# An antibody Fv against the Arf-GAP domain of alpha-protein kinase 1

The starting design was an antibody Fv set against the Arf-GAP domain of Dictyostelium discoideum alpha-protein kinase 1. All structures and binding outcomes here were computed, not measured.

Target: DPNYGLLRSLFQDPNNQCCAECNSANVPYVCIKLGVFICPTCAHFLSTLGFKVRPIMGSSFSEEDISRLQSIGNLVSKQFWLARWTPMDIVMPPPEDPNLESFLRLKYIEKRWTSSLSTSD

Starting design: VH: QVQLVQSGAEVKKPGASVKVSCKASGYNISSYLMNWVRQAPGQGLEWMGWIFLLLEFINYAQKVQGRVTMTADTSTSTAYMDLRSLRSDDTAVYYCARYQPNLPPSFPVVWGQGTTVTVSS VL: DIVMTQTPLSLSVTPGQPASISCKSSQSLLFWYDETFLYWYLQKPGQPPQLLIYKVSIRYSGVPDRFSGSGSGTDFTLKISRVEAEDVGIYYCMQSLPLLFTFGQGTKVEIK

Here is the predicted structure of the unmutated complex.
């Protein structure tokens, strides 16, 4: 499956080898809309916040899905969503921290750290 | 091959508007940042803003905030920069430029040829 | 916001001799991830800028190896080991954090 091969090649980027949200080395999920590779805990929290998450193994991915992951990925997503974040802000929670859900709500729902206006929001 | 081709030169009076077009070929314009940069005669480069359709973000430089609108039409592969309430200090060459935050060596940063806008009474 | 300051603003060089351009940022370009998005452009007369160096030190495809970039934090340098006639133009450093582009004032390089 050529889409599966393309998806696997995205893991050669070190930024995609760790969870976009908490930096965990276990990254079996994606969120296509956000363009990120994430751990099971963050996948759960993002799902609770209304984001659709998919396991990498066993899911079907369209060409559009792959193109989105190629064009965004963990680094670009962090650049947009954490643009205004600094070490003097709320500390980014480590893996498995119960504060991850509230941090992700501030990040994606409240859009606390973006530097730009969205055309669709 | 990736190309950005801009609309022709414009002469405008103060208070008018100008809309510069930038037609992209060789890639999907929704997948990368499209920047607008201008250069007044004898002066350096000044960033005006960017649009990134894939994540639905737009960002404008503070100096032109409120007077500029950046849009893109994916069906024609064309980006637009509309600058309103023109002043004589808006006289410049206007460039569109594709930015790629995860630059692999094979993917170029590409600039349009420039569009001269002259604002005079 | 971040100010990028280049020195010198003008440089007259004998062909075959080295040239060095400094670019200093008003605040550290070290970010919470490992990459520094610092670029060098050359703008030849009547042309749009062309990319020379990205991510501080990586030469863009087709750029001769006489061009090199270095630096970190707030201090960055572009070096030309042997200036040639085709290297004439205005050199700009540019940073893109946090995806807000800021250019230096430019350094005009000309042949003596």
């Amino acid at each position: 499956d050529p889409n599966y091969g393309l998806l696997r090649s995205l893991f050669q980027d070190p930024n995609n080898q760790c969870c976009a949200e908490c930096n965990s080395a276990n990254v079996p999920y994606v969120c296509i809309k956000l363009g990120v590779f994430i751990c099971p805990t963050c996948a759960h929290f993002l799902s609770t916040l209304g984001f659709k998450v998919r396991p990498i193994m066993g899911s079907s991915f369209s060409e559009e899905d792959i193109s989105r992951l190629q064009s965004i990925g963990n680094l670009v997503s962090k650049q947009f969503w954490l643009a205004r974040w600094t070490p003097m802000d709320i500390v980014m929670p480590p893996p498995e921290d119960p504060n991850l859900e509230s941090f992700l709500r501030l990040k994606y729902i409240e859009k606390r750290w973006t530097s730009s206006l969205s055309t669709s929001d | 091959q990736v190309q950005l081709v801009q609309s022709g030169a414009e002469v405008k009076k103060p208070g008018a508007s100008v809309k510069v077009s930038c037609k992209a070929s060789g890639y999907n314009i929704s997948s990368y940042l499209m920047n607008w940069v201008r250069q007044a005669p004898g002066q350096g480069l000044e960033w005006m803003g960017w649009i990134f359709l894939l994540l639905e973000f737009i960002n404008y430089a503070q100096k032109v905030q409120g007077r500029v609108t950046m849009t893109a039409d994916t069906s024609t592969s064309t980006a637009y920069m509309d600058l309103r309430s023109l002043r004589s200090d808006d006289t410049a060459v206007y460039y569109c430029a594709r930015y790629q935050p995860n630059l692999p060596p094979s993917f170029p940063v590409v600039w349009g040829q420039g569009t001269t806008v002259t604002v005079s009474s | 916001d971040i100010v990028m300051t280049q020195t010198p603003l003008s440089l007259s060089v004998t062909p075959g001799q080295p040239a060095s351009i400094s670019c200093k940022s008003s605040q550290s370009l070290l970010f919470w991830y490992d990459e520094t998005f610092l670029y060098w452009y050359l703008q030849k007369p009547g042309q749009p800028p062309q990319l020379l160096i990205y991510k501080v030190s990586i030469r863009y495809s087709g750029v001769p190896d006489r061009f090199s970039g270095s630096g970190s934090g707030t201090d960055f340098t572009l070096k030309i080991s042997r200036v040639e006639a085709e290297d004439v133009g205005i050199y700009y450093c540019m940073q893109s954090l946090p995806l807000l582009f800021t250019f230096g004032q430019g350094t005009k390089v000309e042949i003596k």

Numbering is sequential along each chain, not an antibody scheme. Heavy L33, W50, F52, L55 and F57 gathered with light L99 around target F80. Heavy L54 lay against target R68 and I72, while heavy E56 and I58 made backbone hydrogen bonds with the target's C-terminal tail. Light W32 rested on target K78, L82 and W85. Each step mutated the baseline, meaning the best design so far.

## CDR-H2 and the surrounding loops

Step 1 changed heavy L to Y at position 54 and E to L at position 56. Per the model, the pair probably lowered affinity. Both original residues had hydrogen-bonded through their backbones, and the leucine also fitted against target I72. A bulkier ring may have suited that spot poorly, but no reliable pose emerged to check this.

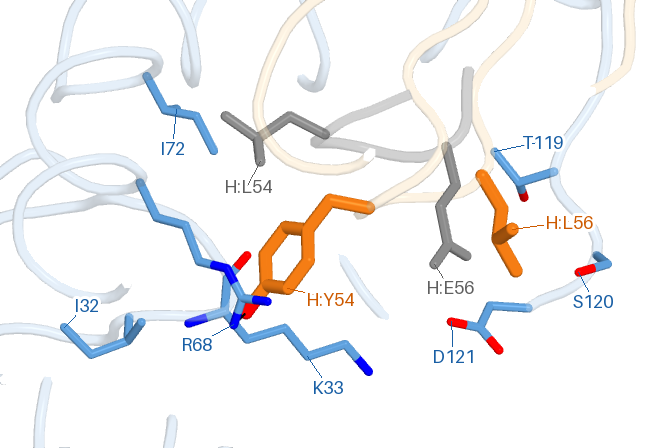
Heavy L to Y at position 54 and E to L at position 56 near target R68, I72 and T119, with old side chains gray, new ones orange and target residues blue. Throughout, dashed lines are the polar contacts of just the one model drawn; only those that persist from model to model count as bonds in the text.

Step 2 combined heavy S to L at position 31 with light W to S at position 32 and P to F at position 98. In predicted binding, the advantage went to the baseline. Serine could hardly cover target K78, L82 and W85 as tryptophan had, though the uncertain structure left the cause open.

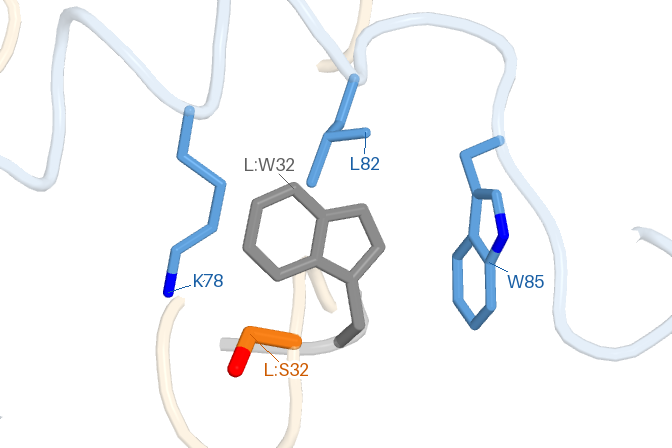
Light W to S at position 32, with target K78, L82 and W85.

Step 3 tried heavy S to L at position 31 alone, and the variant was a worse predicted binder than the baseline. The serine had only grazed target S67 and S71. Leucine could not be placed reliably, but its greasy bulk may have been unwelcome beside those polar residues.

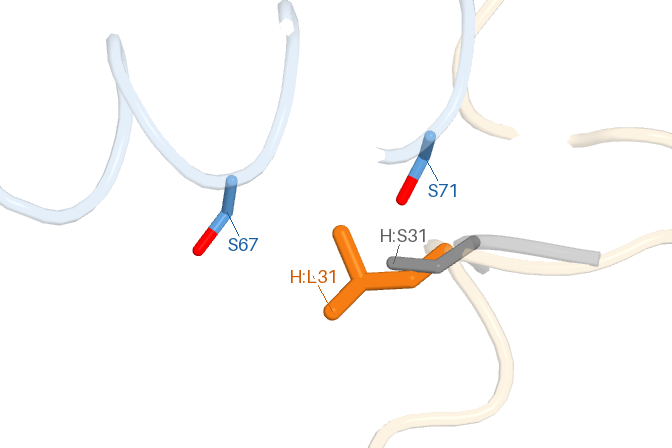
Heavy S to L at position 31, with target S67 and S71.

In step 4, with heavy F to K at position 57 and light W to F at position 32, modelled binding appeared diminished. Heavy F57 had leaned on target F80 and W81. A charge beside those rings was plausibly costly, although the pose was doubtful and the mutations came together.

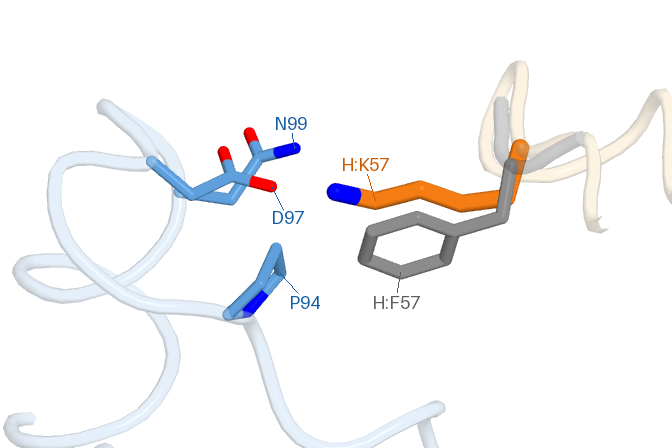
Heavy F to K at position 57, with the old binder laid onto the new pose near target P94, D97 and N99.

Step 5 evaluated heavy S to L at position 31, L to I at position 33 and N to R at position 102, giving a looser predicted binder. Heavy L33 had touched target F80, and heavy N102 target L75. The new contacts were unresolved, and the leucine at position 31 might alone have explained the loss.

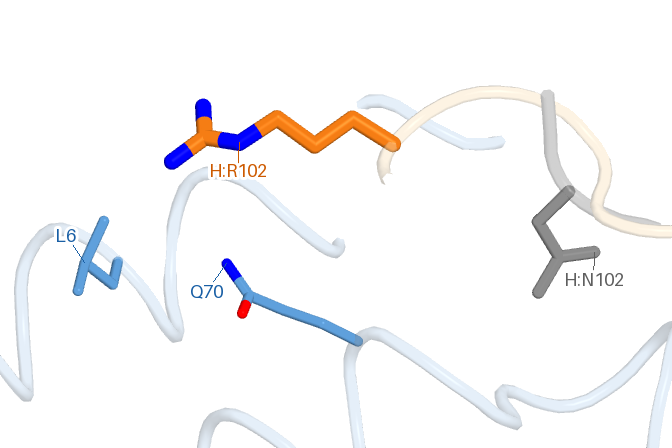
Heavy N to R at position 102, with the old binder laid onto the new pose near target L6 and Q70.

Step 6, light L to I at position 100, probably did not alter affinity, per the model. The leucine had no lasting target contact, which may explain why its isomer was tolerated, though the new pose was uncertain. The baseline stayed.

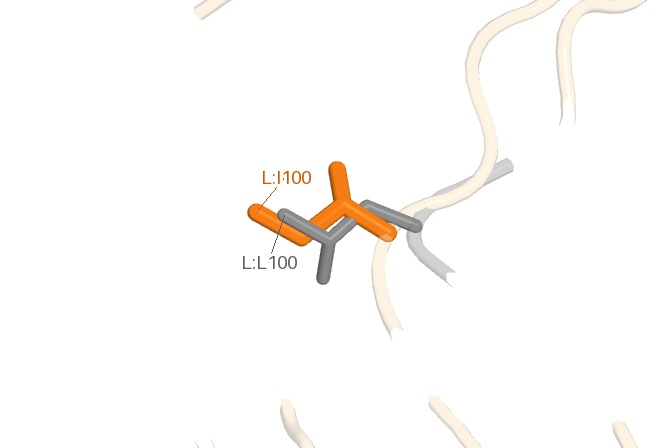
Light L to I at position 100, with no target residue close enough to draw.

Step 7 set heavy F to M at position 52, heavy N to L at position 59 and light Y to R at position 33 against the baseline, which held the predicted advantage. Of the original residues, only heavy F52 had sat firmly on the target, at F80. Losing that aromatic pairing was a possible cause, with no dependable structure to confirm it.

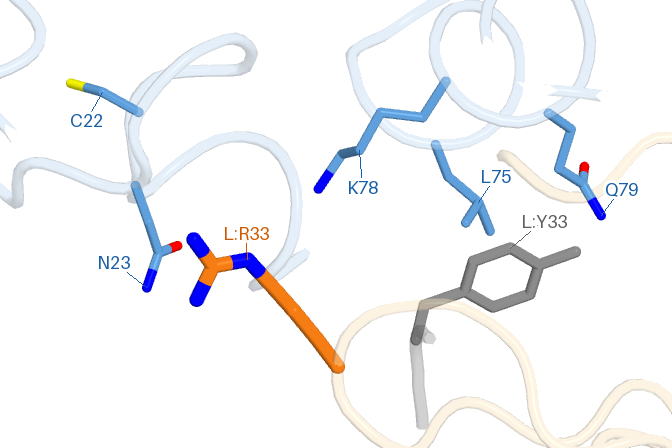
Light Y to R at position 33, with target N23, K78 and Q79.

Step 8 paired heavy S to L at position 31 with light W to S at position 32, making a worse predicted binder. Its pose was unsettled. Since the heavy mutation was unfavorable alone, any cost of removing the tryptophan from target K78, L82 and W85 could not be separated out.

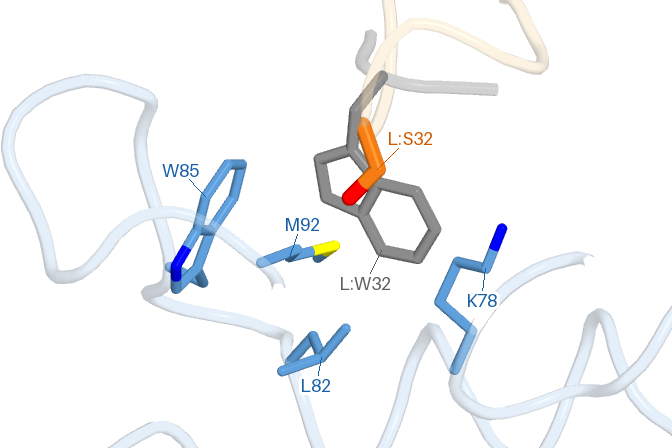
Light W to S at position 32, with target K78, L82, W85 and M92.

## Heavy position 50 and light CDR-L1

In step 9, with heavy W to Y at position 50, modelled binding appeared greatly enhanced. Tyrosine kept the contact with target F80. Heavy Y32 now met target S71 and light P98 reached target R84, while heavy E56 and I58 lost their backbone bonds to the tail. The smaller ring may have let neighboring loops settle more comfortably. This variant became the baseline.

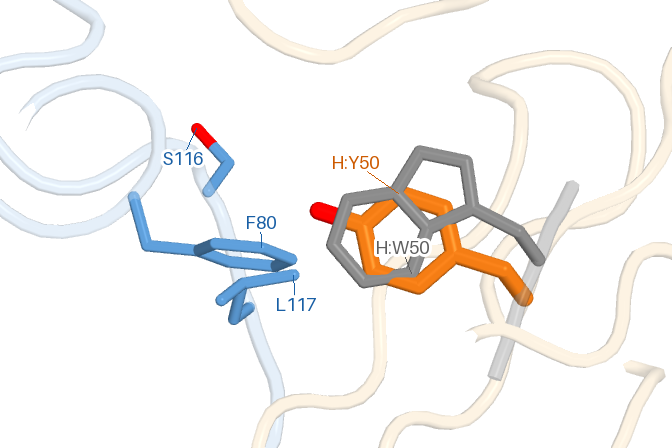
Heavy W to Y at position 50, with target F80, S116 and L117.

Step 10 evaluated light W to F at position 32, and the result was predicted to bind about as tightly as the baseline. Phenylalanine missed target M92 but still covered K78, L82 and W85, suggesting that one ring sufficed. It was not carried forward.

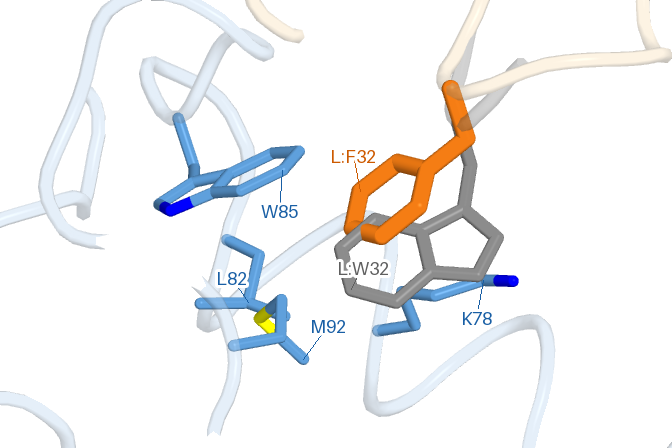
Light W to F at position 32, with target K78, L82, W85 and M92.

Step 11 made heavy L to I at position 103 and light Y to K at position 33, which per the model probably lowered affinity sharply. Neither side chain at heavy 103 engaged the target steadily. Light Y33 had lain on target W85 and P87, whereas lysine found no stable partner. Heavy L54 and F57 also let go of target I72 and W81, so lost hydrophobic packing was a likely cause.

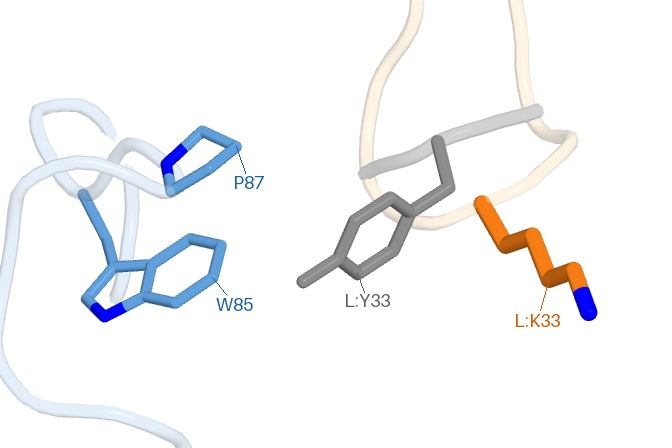
Light Y to K at position 33, with target W85 and P87.

## The CDR-H2 flank and the interface rim

Step 12 compared heavy F to G at position 57 plus I to T at position 58 with the baseline, and the predicted advantage went to the variant. The ring against target F80 and W81 vanished, and both new residues only brushed the tail. The pose shifted: heavy F52 reached target V76, and heavy N59 and Q100 hydrogen-bonded to target T114 and the S71 backbone respectively, while heavy L33 left target F80. Removing bulk may have allowed this reseating. Both mutations were kept.

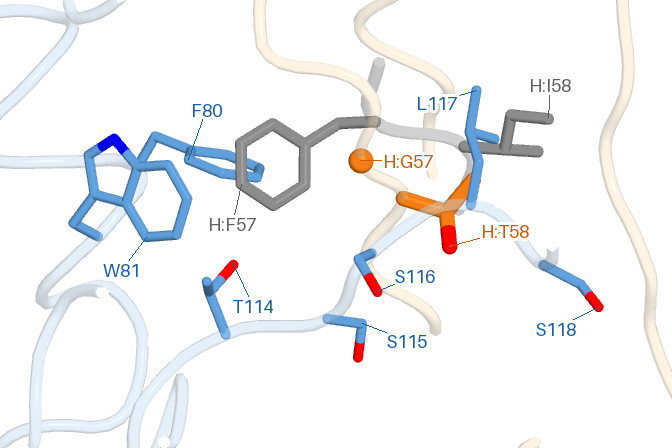
Heavy F to G at position 57 and I to T at position 58, with target F80, W81 and T114 through S118.

Step 13 changed heavy Y to W at position 50, F to V at position 52 and Q to M at position 100, producing a far worse predicted binder. No trustworthy pose emerged. The mutations altered two rings on target F80 and removed the amide bonded to target S71, and any of them could have contributed.

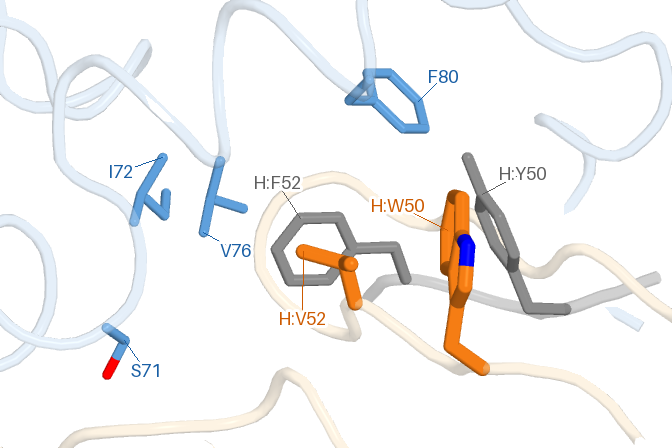
Heavy F to V at position 52 and Y to W at position 50, with target V76 and F80.

In step 14, with heavy S to L at position 31, heavy P to V at position 105 and light Y to K at position 33, computed binding appeared diminished. All the new side chains merely skimmed the target. Contacts elsewhere were traded, with heavy Y99 replacing heavy Q100 at the target S71 backbone, and offered no clear explanation.

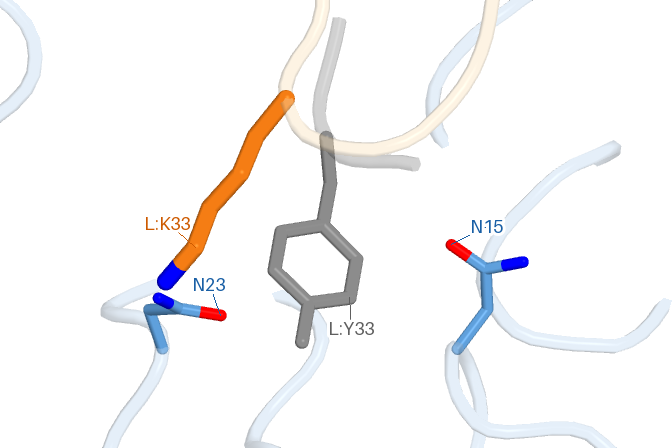
Light Y to K at position 33, with target N15 and N23.

Step 15 evaluated heavy P to A at position 101 with light Y to K at position 33 and P to G at position 98, giving a tighter predicted binder. Light K33 settled on target C18, whereas tyrosine had only grazed target N15. Light G98 had less contact with target A83 than proline, and heavy 101 stayed disengaged. Replacing the prolines may have relaxed the loops, but no mutation was isolated. All three entered the baseline.

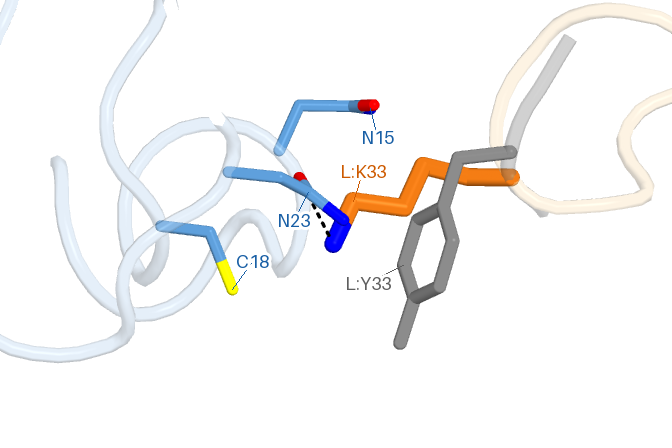
Light Y to K at position 33, with target N15, C18 and N23.

Step 16, heavy G to F at position 57, probably lowered affinity greatly, per the model. Glycine had sat lightly beside target F80 and S115 through L117. The variant's placement was unreliable, but the reseated interface presumably no longer had room for the original ring.

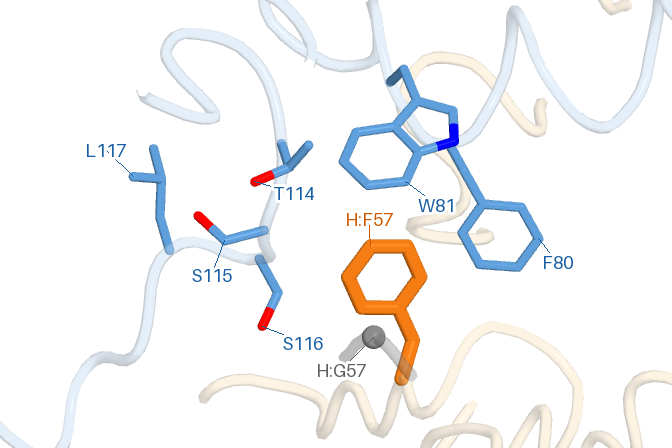
Heavy G to F at position 57, with target F80, W81 and T114 through L117.

Step 17 matched light W to Y at position 32 against the baseline, and predicted binding was roughly a tie. Tyrosine kept target K78 and exchanged packing on L82 and M92 for contact and a hydrogen bond with N23, apparently an even trade. Tryptophan stayed.

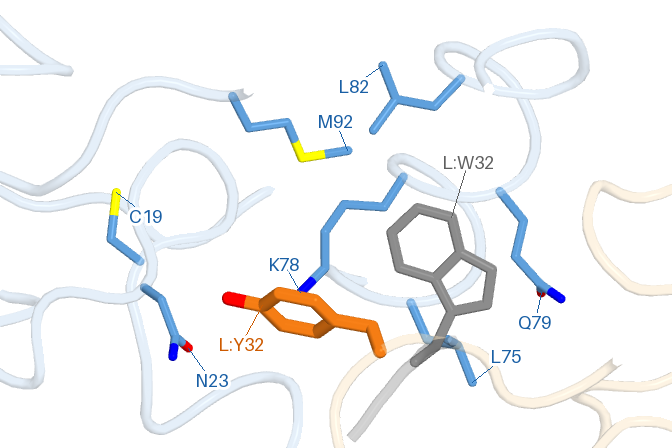
Light W to Y at position 32, with target N23, K78, L82 and M92.

Step 18 combined heavy Y to W at position 50, heavy P to N at position 104 and light E to D at position 35, yielding a far worse predicted binder. Tryptophan still met target F80, but the pose moved, and heavy I51 and E56 lost target L117 as heavy residues 58 to 60 took it up. The shorter light D35 lost glutamate's hydrogen bond to target N15, while heavy 104 remained without steady contact. Either the larger ring or the shorter acid could have mattered.

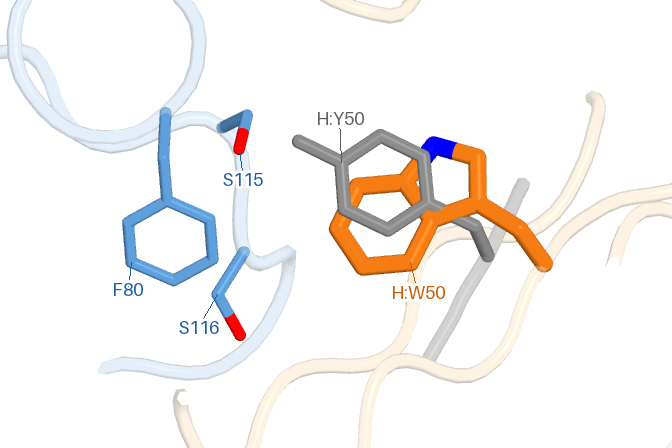
Heavy Y to W at position 50, with target F80, S115 and S116.

## The whole interface

The best design came from step 15 and was predicted to bind far better than the start, with a confidently modelled interface. It carried heavy Y50, G57, T58 and A101, and light K33 and G98.

Final design: VH: QVQLVQSGAEVKKPGASVKVSCKASGYNISSYLMNWVRQAPGQGLEWMGYIFLLLEGTNYAQKVQGRVTMTADTSTSTAYMDLRSLRSDDTAVYYCARYQANLPPSFPVVWGQGTTVTVSS VL: DIVMTQTPLSLSVTPGQPASISCKSSQSLLFWKDETFLYWYLQKPGQPPQLLIYKVSIRYSGVPDRFSGSGSGTDFTLKISRVEAEDVGIYYCMQSLGLLFTFGQGTKVEIK

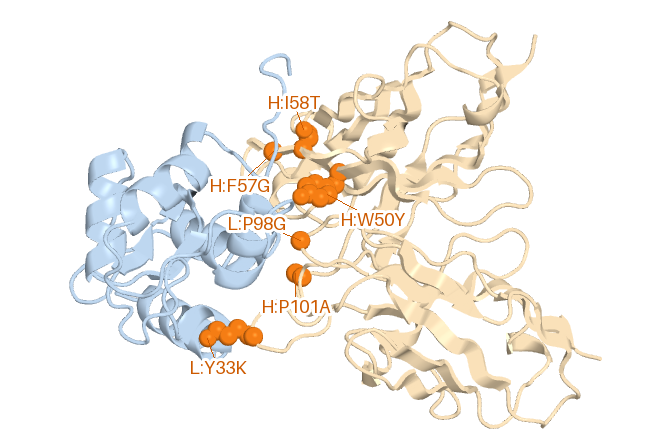
The final complex, with the target pale blue, the binder pale orange and side chains differing from the start as orange spheres.

The predictions favored a hydrophobic center without excess bulk: heavy Y50, heavy L55 and light L99 around target F80, with heavy F52 on target V76 and heavy L54 on target R68 and I72. The clearest preferences were tyrosine over tryptophan at heavy 50 and, in the final setting, glycine over phenylalanine at heavy 57. Beside that glycine, heavy E56, T58 and N59 hydrogen-bonded to the target's tail.

On the light chain, the predictions accepted tryptophan, phenylalanine or tyrosine at position 32 against target K78, and glutamate at position 35 had the reach to bond with target N15. Lysine at light 33 appeared in both gains and losses, so its own value remained unclear. The choices to avoid were leucine at heavy 31, tryptophan at heavy 50 and a restored ring at heavy 57, along with, less certainly, loss of the aromatic ring at heavy 52.